The target is the phage terminase small subunit, P27 family.

Target sequence: MEFKKVKRDLIKKMKSVGTYDKSFDEIINLTANILIDLETAKQNFESSGSKMVVMHTNKNGSKNLVKNPFYLSIEKLRDDSILYLRELGLTPTGLKKIKNTIDLEPQEPSKLDSILAGLG

Starting nanobody, numbered sequentially along the chain: EVQLQASGGGLVQAGGSLRLSCAASGSVFALYEMAWYRQSPGKERELVAKSWVVLTRYADSVKGRFTISNDAAKNTVDLQMNSLKPEDTAVYYCNARDKRRSPGDSESAHVWGQGTQVTVSS

Structure prediction before any mutation:
Amino acid sequence: MEFKKVKRDLIKKMKSVGTYDKSFDEIINLTANILIDLETAKQNFESSGSKMVVMHTNKNGSKNLVKNPFYLSIEKLRDDSILYLRELGLTPTGLKKIKNTIDLEPQEPSKLDSILAGLG
Amino acid sequence: EVQLQASGGGLVQAGGSLRLSCAASGSVFALYEMAWYRQSPGKERELVAKSWVVLTRYADSVKGRFTISNDAAKNTVDLQMNSLKPEDTAVYYCNARDKRRSPGDSESAHVWGQGTQVTVSS
């Protein structure tokens, strides 16, 4: 419901670890949207019966297994979410990268902006 | 390797409140989904609440009474338990699940803390 709530909560977490800056706003918006999409994909998966397959054996797809398309969406959105969360400094490596940049160039927004521009 | 330590349990009267805290060794941020489970004698362990980044889910029996929160800077996940009832009496366990691993990697993806007893007297 939520874009506004998810965005607010993301900003709150970034502030708690010290990575928030207004130049992140576009990436924060994208991250909020992909987290909402992930929740929607989970709801669709649950409504379709929560079957990871038409799967008769194991999770690696061997033996002609077909994974549920909603489950495949969950896997991709989760992986993408982790990438975006790293760019916000909300993983260990993302946090370290942003903190090292801030420490090297205090009060110089251009270095941080360069890091953000590399997010592509 | 991630290790979890739960604290904050105790004895409380019905209608009271407790706050459980789980501290994680290492950085768990968005890499782990953190959860609280509980187990009463003779019953199966059940999910109480889970949290991943800003996303949360609750068991129906605790919605509106319990609040899960995580603190990325401290690597803690807390469970605020309000309006406690005798049926909330259980051992509560903190859990972390590596979000980078498939859900089908069930047991090796989960890390469990030692339990903390919560007892709610009527």
């Amino acid at each position: 419901m939520e874009f506004k709530k998810v965005k607010r909560d993301l900003i709150k977490k970034m502030k708690s670890v010290g990575t928030y800056d207004k130049s992140f706003d576009e990436i924060i918006n994208l991250t909020a949207n992909i987290l909402i999409d992930l929740e929607t994909a989970k709801q669709n998966f649950e409504s379709s019966g929560s079957k990871m397959v038409v799967m008769h054996t194991n999770k690696n797809g061997s033996k002609n297994l077909v994974k549920n398309p909603f489950y495949l969406s969950i896997e991709k959105l989760r992986d993408d979410s982790i990438l975006y969360l790293r760019e916000l400094g909300l993983t260990p490596t993302g946090l370290k990268k942003i903190k090292n940049t801030i420490d090297l160039e205090p009060q110089e927004p251009s270095k941080l902006d360069s890091i953000l521009a590399g997010l592509g | 390797e991630v290790q979890l330590q739960a604290s904050g349990g105790g004895l409380v009267q019905a209608g009271g409140s407790l706050r459980l805290s789980c501290a994680a060794s290492g950085s768990v941020f968005a890499l782990y989904e953190m959860a609280w489970y509980r187990q009463s004698p003779g019953k199966e362990r059940e999910l109480v609440a889970k949290s991943w980044v800003v996303l949360t889910r609750y068991a129906d029996s605790v919605k509106g009474r319990f609040t899960i929160s995580n603190d990325a800077a401290k690597n803690t996940v807390d469970l605020q338990m309000n309006s406690l009832k005798p049926e909330d009496t259980a051992v509560y366990y903190c859990n972390a699940r590596d979000k980078r691993r498939s859900p089908g990697d069930s047991e090796s993806a989960h890390v469990w803390g030692q339990g903390t007893q919560v007892t709610v007297s009527s």

All structures and outcomes described here are predictions from a structural model, plausible but untested by experiment.

## Round 1: S102D

Problem: Ser102, in the binder's CDR3 loop, only grazes target Tyr71, Glu75 and Arg78. What does aspartate do here?

Solution: It gives a predicted loss, so the starting design remains the parent sequence. The model finds no reliable binding pose, leaving no contacts to explain why.

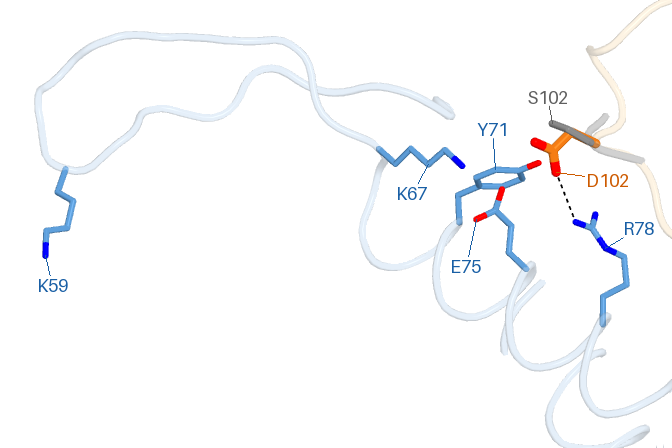
S102D near target Tyr71, Glu75 and Arg78, with the old side chain gray, the new one orange and target residues blue. Only one of the repeated predictions is pictured each time, with dashes for its possible hydrogen bonds; the description keeps to bonds found in a majority of the models.

## Round 2: K99V

Problem: Binder Lys99, in CDR3, rests against target Arg78 and hydrogen-bonds to it through the backbone, with target Lys42 nearby. How does valine compare?

Solution: A predicted gain brings K99V into the parent sequence. Val99 keeps both Arg78 interactions and adds target Ile82, although binder Phe29 loses target Thr91, Pro92 and Leu95. Nonpolar packing and relief of repulsion from Lys42 probably help.

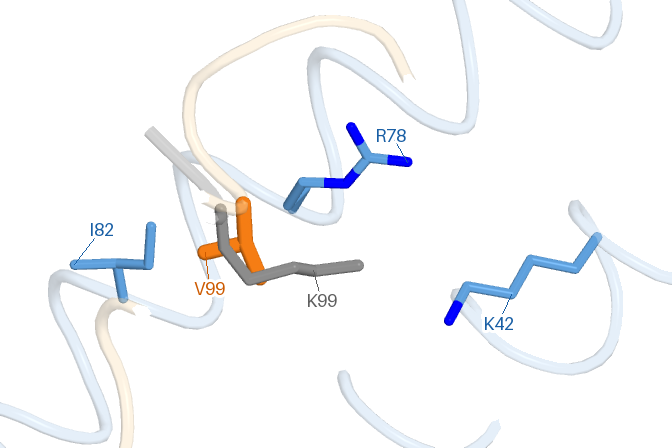
K99V with target Lys42, Arg78 and Ile82.

## Round 3: V28I+A30D+V53I+R57E

Problem: In the binder's CDR1 and CDR2, Val28 has no steady partner, Ala30 and Val53 lie against target Leu85, and Arg57 forms a salt bridge with target Glu46. What follows from mutating them together?

Solution: The predicted loss is large, and the set is dropped. No dependable pose emerges. Glu57 may repel target Glu46, but no mutation is isolated.

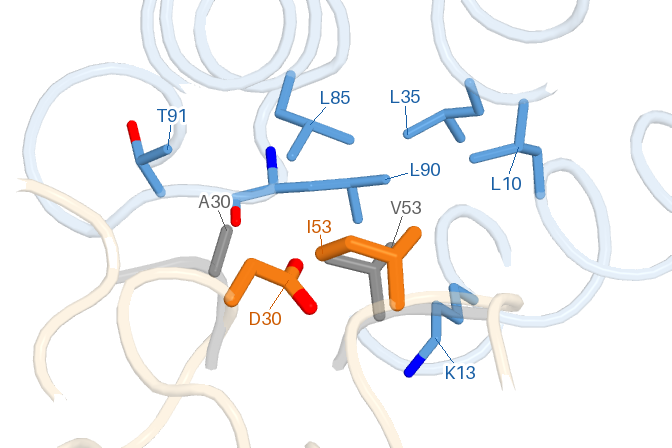
V53I and A30D with target Lys13, Leu85 and Leu90.

## Round 4: F29T+L31F+R57L+V99Q

Problem: Binder Phe29 touches target Lys13 and Leu90, and binder Leu31 meets target Pro92. Binder Arg57 pairs with target Glu46, while binder Val99 contacts target Arg78 and Ile82. How do these replacements fare?

Solution: The parent sequence stays, as they cause a large predicted loss. The binder cannot be placed reliably. Removing a salt bridge while making two nonpolar contacts polar could be responsible.

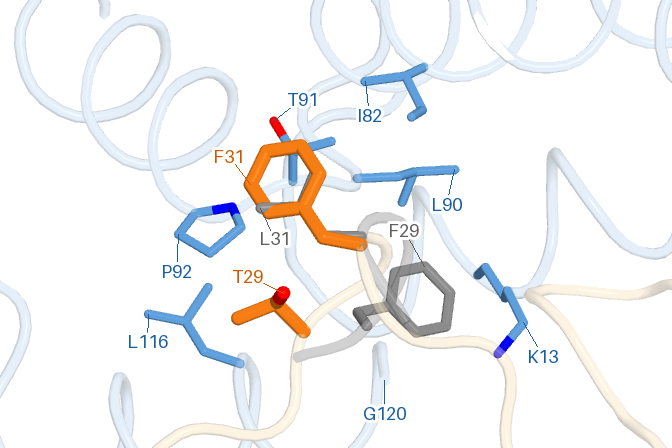
F29T and L31F with target Lys13, Leu90, Thr91 and Pro92.

## Round 5: V99L

Problem: Binder Val99 sits against target Arg78 and Ile82, with a backbone hydrogen bond to Arg78. What does the longer leucine change?

Solution: The result is a predicted loss, and valine stays. Leu99 still touches Arg78 but loses the hydrogen bond and Ile82. Since the still longer lysine keeps that bond, shape probably matters more than length.

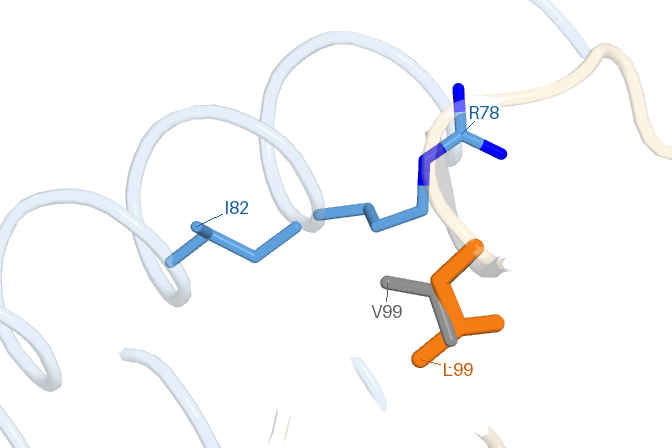
V99L beside target Arg78 and Ile82.

## Round 6: E33I+L55Q+S102G+G104P

Problem: Binder Leu55, in CDR2, leans on target Met1. Binder Glu33, Ser102 and Gly104 brush target Lys42, Tyr71 and Met52, respectively. What is the combined effect of these mutations?

Solution: A large predicted loss rules out the set. Polar Gln55 may suit Met1 poorly, but without a trustworthy pose the cause stays open.

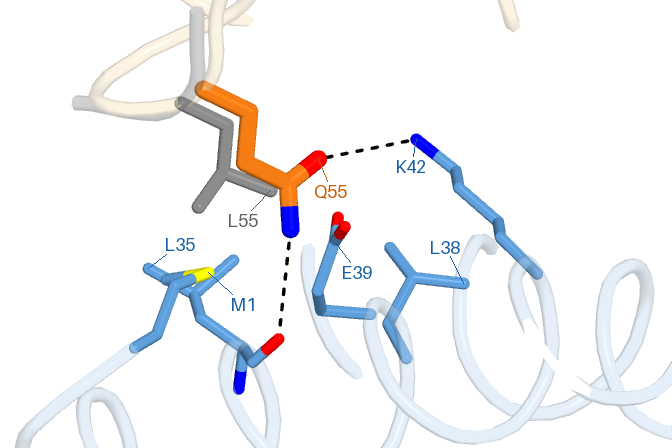
L55Q with target Met1, Leu35 and Glu39.

## Round 7: A30S+V53N+V54H+R100V

Problem: Binder Ala30 and Val53 contact target Leu85, binder Val54 lies along target Asp9, Leu10 and Lys13, and binder Arg100 touches target Ile82. How does the design respond to this combination?

Solution: It suffers a large predicted loss, and nothing is kept. The model settles on no clear pose. Polar side chains at binder positions 53 and 54 plausibly mismatch the leucines on the target's helices, though neither is tested alone.

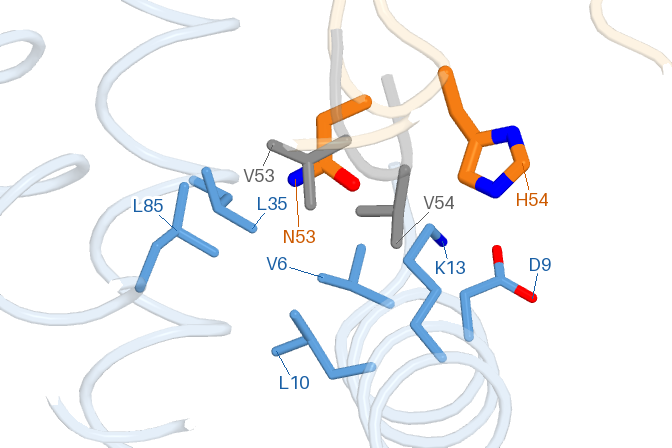
V54H and V53N with target Asp9, Leu10, Lys13 and Leu85.

## Round 8: A30G

Problem: Binder Ala30 rests on target Leu85. What happens when its methyl group is removed?

Solution: This is a predicted gain, and A30G joins the parent sequence. Gly30 only skims target Leu85, Leu90 and Thr91, but binder Phe29 regains target Thr91, Pro92 and Leu95. A like-charge approach between binder Arg97 and target Arg78 also disappears. Glycine's small size and flexibility may let CDR1 settle better.

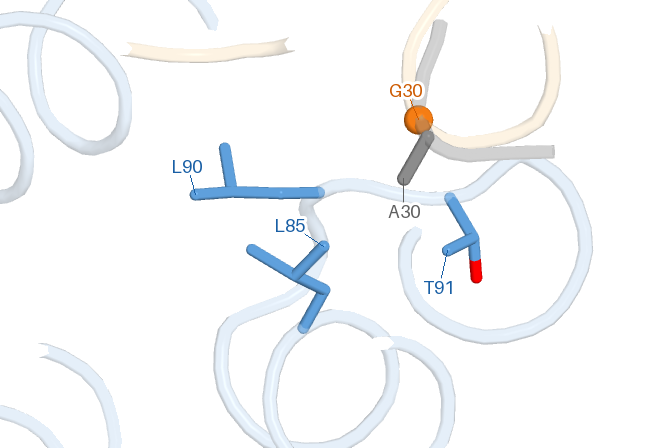
A30G with target Leu85, Leu90 and Thr91.

## Round 9: R101K

Problem: Binder Arg101, in CDR3, makes glancing contact with target Arg78. Does lysine make a difference?

Solution: The prediction is essentially unchanged, and the parent sequence keeps arginine. Lys101 has the same charge and the same faint contact, suggesting that the swap alters little at the interface.

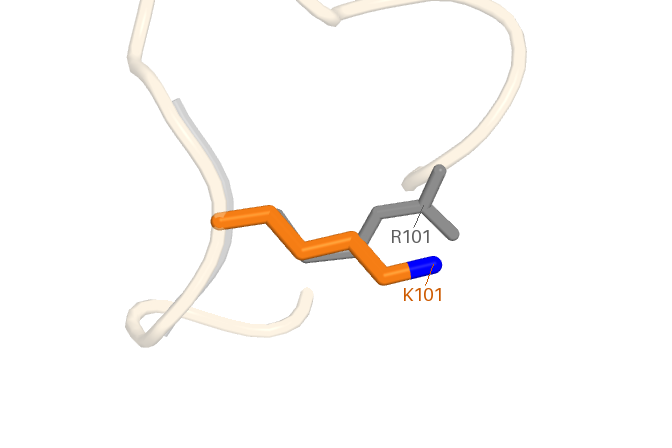
R101K, with no target residue close enough to be drawn.

## Round 10: G30T+R57Q+R100Q+P103W

Problem: Binder Gly30 skims target Leu85, Leu90 and Thr91, and binder Arg57 bridges to target Glu39 and Glu46. Binder Arg100 grazes target Arg78 and Ile82, while binder Pro103 lies on target Met52 and Tyr71. Where does this set lead?

Solution: It leads to a predicted loss and is discarded. Thr30 contacts Leu90 and Thr91 and hydrogen-bonds to the Leu90 backbone, Gln100 meets Ile82, and Trp103 keeps only Tyr71. Gln57 forfeits both salt bridges, and binder Phe29 loses target Thr91, Pro92 and Leu95. These losses probably outweigh the additions.

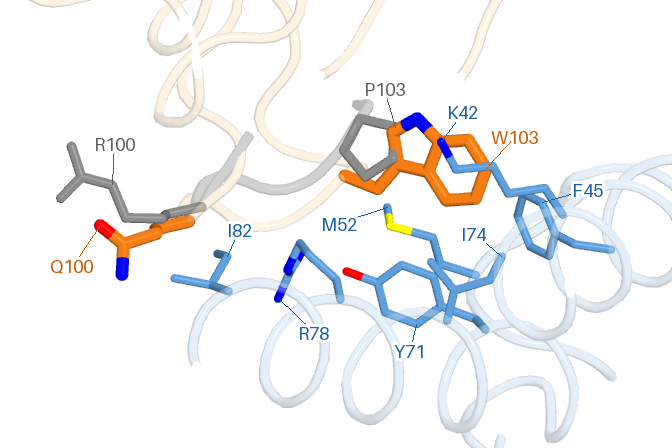
P103W and R100Q with target Met52, Tyr71, Arg78 and Ile82.

## Round 11: G30D

Problem: Binder Gly30 lightly touches target Leu85, Leu90 and Thr91. How does aspartate fare in its place?

Solution: Glycine stays, because aspartate brings a predicted loss. Asp30 contacts Leu90 and forms a salt bridge with target Lys13. However, binder Asn70 loses its backbone hydrogen bond to Lys13, and binder Leu55 and Arg57 lose target Glu39. The new bridge may come at the cost of shifting the binder.

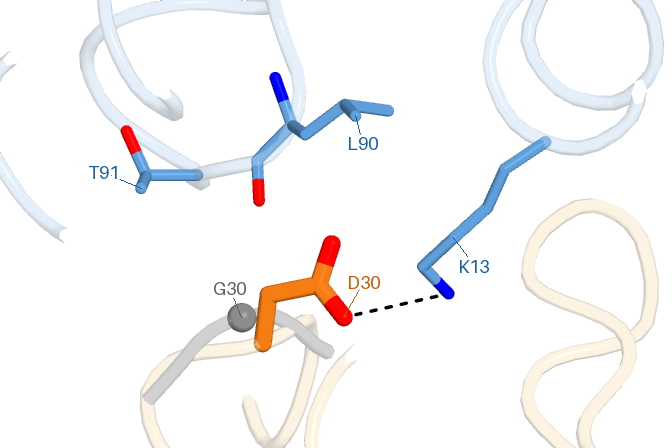
G30D with target Lys13, Leu90 and Thr91.

## Round 12: W52L

Problem: Binder Trp52, in CDR2, nestles among target Leu35, Leu38, Ser81, Ile82 and Leu85. What is the effect of leucine?

Solution: A large loss is predicted, so tryptophan is retained. No credible pose remains. Leucine is hydrophobic too, but probably too small to span this patch across the target's helices as the broad indole ring does.

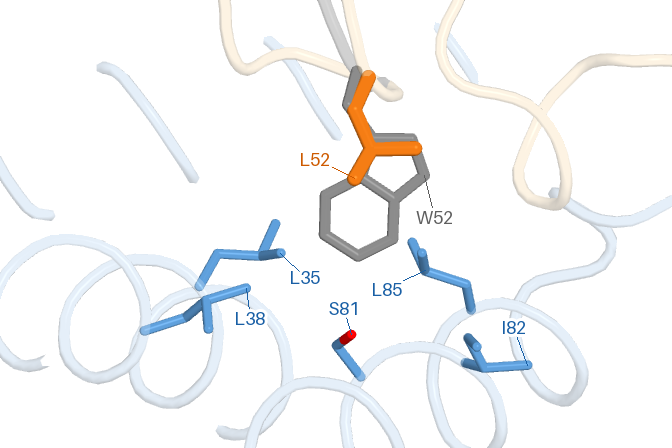
W52L with target Leu35, Leu38, Ser81, Ile82 and Leu85.

## Round 13: L31G

Problem: Binder Leu31, in CDR1, presses against target Thr91 and Pro92. What does glycine do at this position?

Solution: It produces a large predicted loss, and the parent sequence stands. The binder's placement becomes uncertain. Removing the side chain likely costs packing on the target loop, and consecutive glycines may leave CDR1 too flexible.

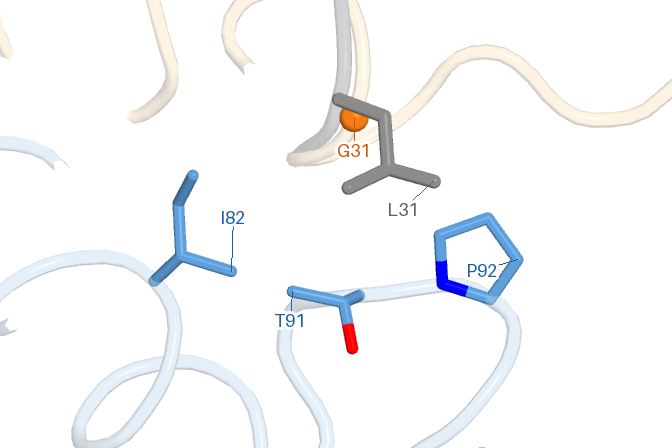
L31G with target Ile82, Thr91 and Pro92.

## Round 14: F29Y

Problem: Binder Phe29 contacts target Leu90, Thr91, Pro92, Leu95 and Ile115. What comes of adding a hydroxyl?

Solution: The predicted outcome is about level, and phenylalanine stays. Tyr29 retains only Leu90, so the contacts do not explain the tie, although it suggests that the others are dispensable.

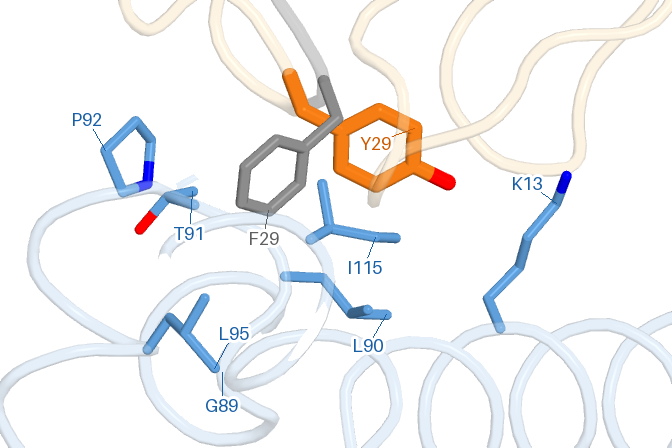
F29Y with target Leu90, Thr91, Pro92, Leu95 and Ile115.

## Round 15: F29L+R101K+S102D+G104P

Problem: Binder Phe29 touches target Leu90, Thr91, Pro92, Leu95 and Ile115, and binder Ser102 now hydrogen-bonds to target Tyr71. Binder Arg101 and Gly104 brush target Arg78 and Met52, respectively. What do these mutations do together?

Solution: They yield a predicted gain, and all enter the parent sequence. Leu29 keeps Leu90 and Thr91, and Lys101 still only grazes Arg78. Asp102 rests on Tyr71, hydrogen-bonds to it and forms a salt bridge with Arg78, despite the like charge of nearby target Glu75. Pro104 lies against Met52 and Tyr71, while binder Pro103 gives up Tyr71.

Proline may stiffen CDR3 and orient Asp102, which could explain why S102D alone fares differently in round 1. The parent sequence has also changed since then, however, and no single mutation can take the credit.

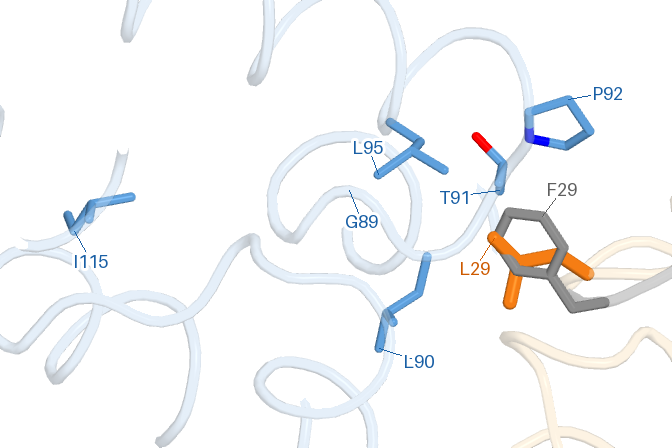
F29L with target Leu90, Thr91, Pro92 and Leu95.

## What the target wants

The best design carries F29L+A30G+K99V+R101K+S102D+G104P, a large predicted gain over the start, with a confidently modelled interface.

Final sequence: EVQLQASGGGLVQAGGSLRLSCAASGSVLGLYEMAWYRQSPGKERELVAKSWVVLTRYADSVKGRFTISNDAAKNTVDLQMNSLKPEDTAVYYCNARDVRKDPPDSESAHVWGQGTQVTVSS

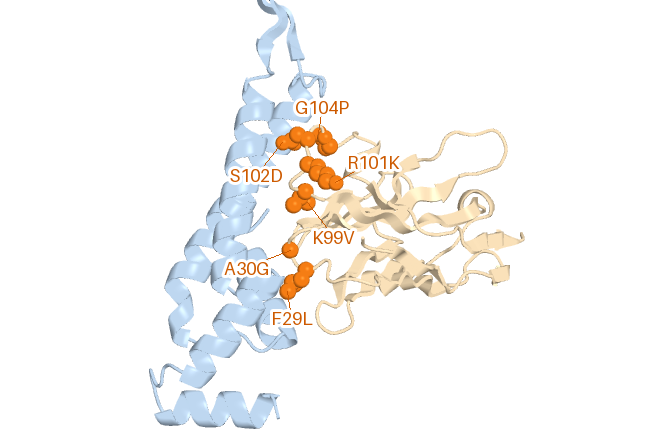
The whole final complex, with the target pale blue, the binder pale orange and side chains that differ from the start as orange spheres.

The predictions favor a hydrophobic CDR2 against the target's helices. Binder Trp52 covers target Leu35, Leu38, Ser81 and Leu85, with nonpolar binder Val53, Val54 and Leu55 alongside, and binder Arg57 supplies a positive charge for target Glu39 and Glu46. Of these binder residues, only Trp52 is tested alone.

In CDR1, they favor glycine at position 30 and leucine at 31, the latter against target Pro92, while position 29 accepts an aromatic ring or, in combination, leucine. In CDR3, they favor compact Val99 beside target Arg78 and Ile82, and a loop carrying Asp102 and Pro104 together against target Met52, Tyr71 and Arg78.

The predictions argue against shrinking binder Trp52 or Leu31, adding a side chain at position 30, or placing lysine or leucine at 99. More tentatively, they disfavor making binder positions 53 to 55 polar or removing the positive charge at 57.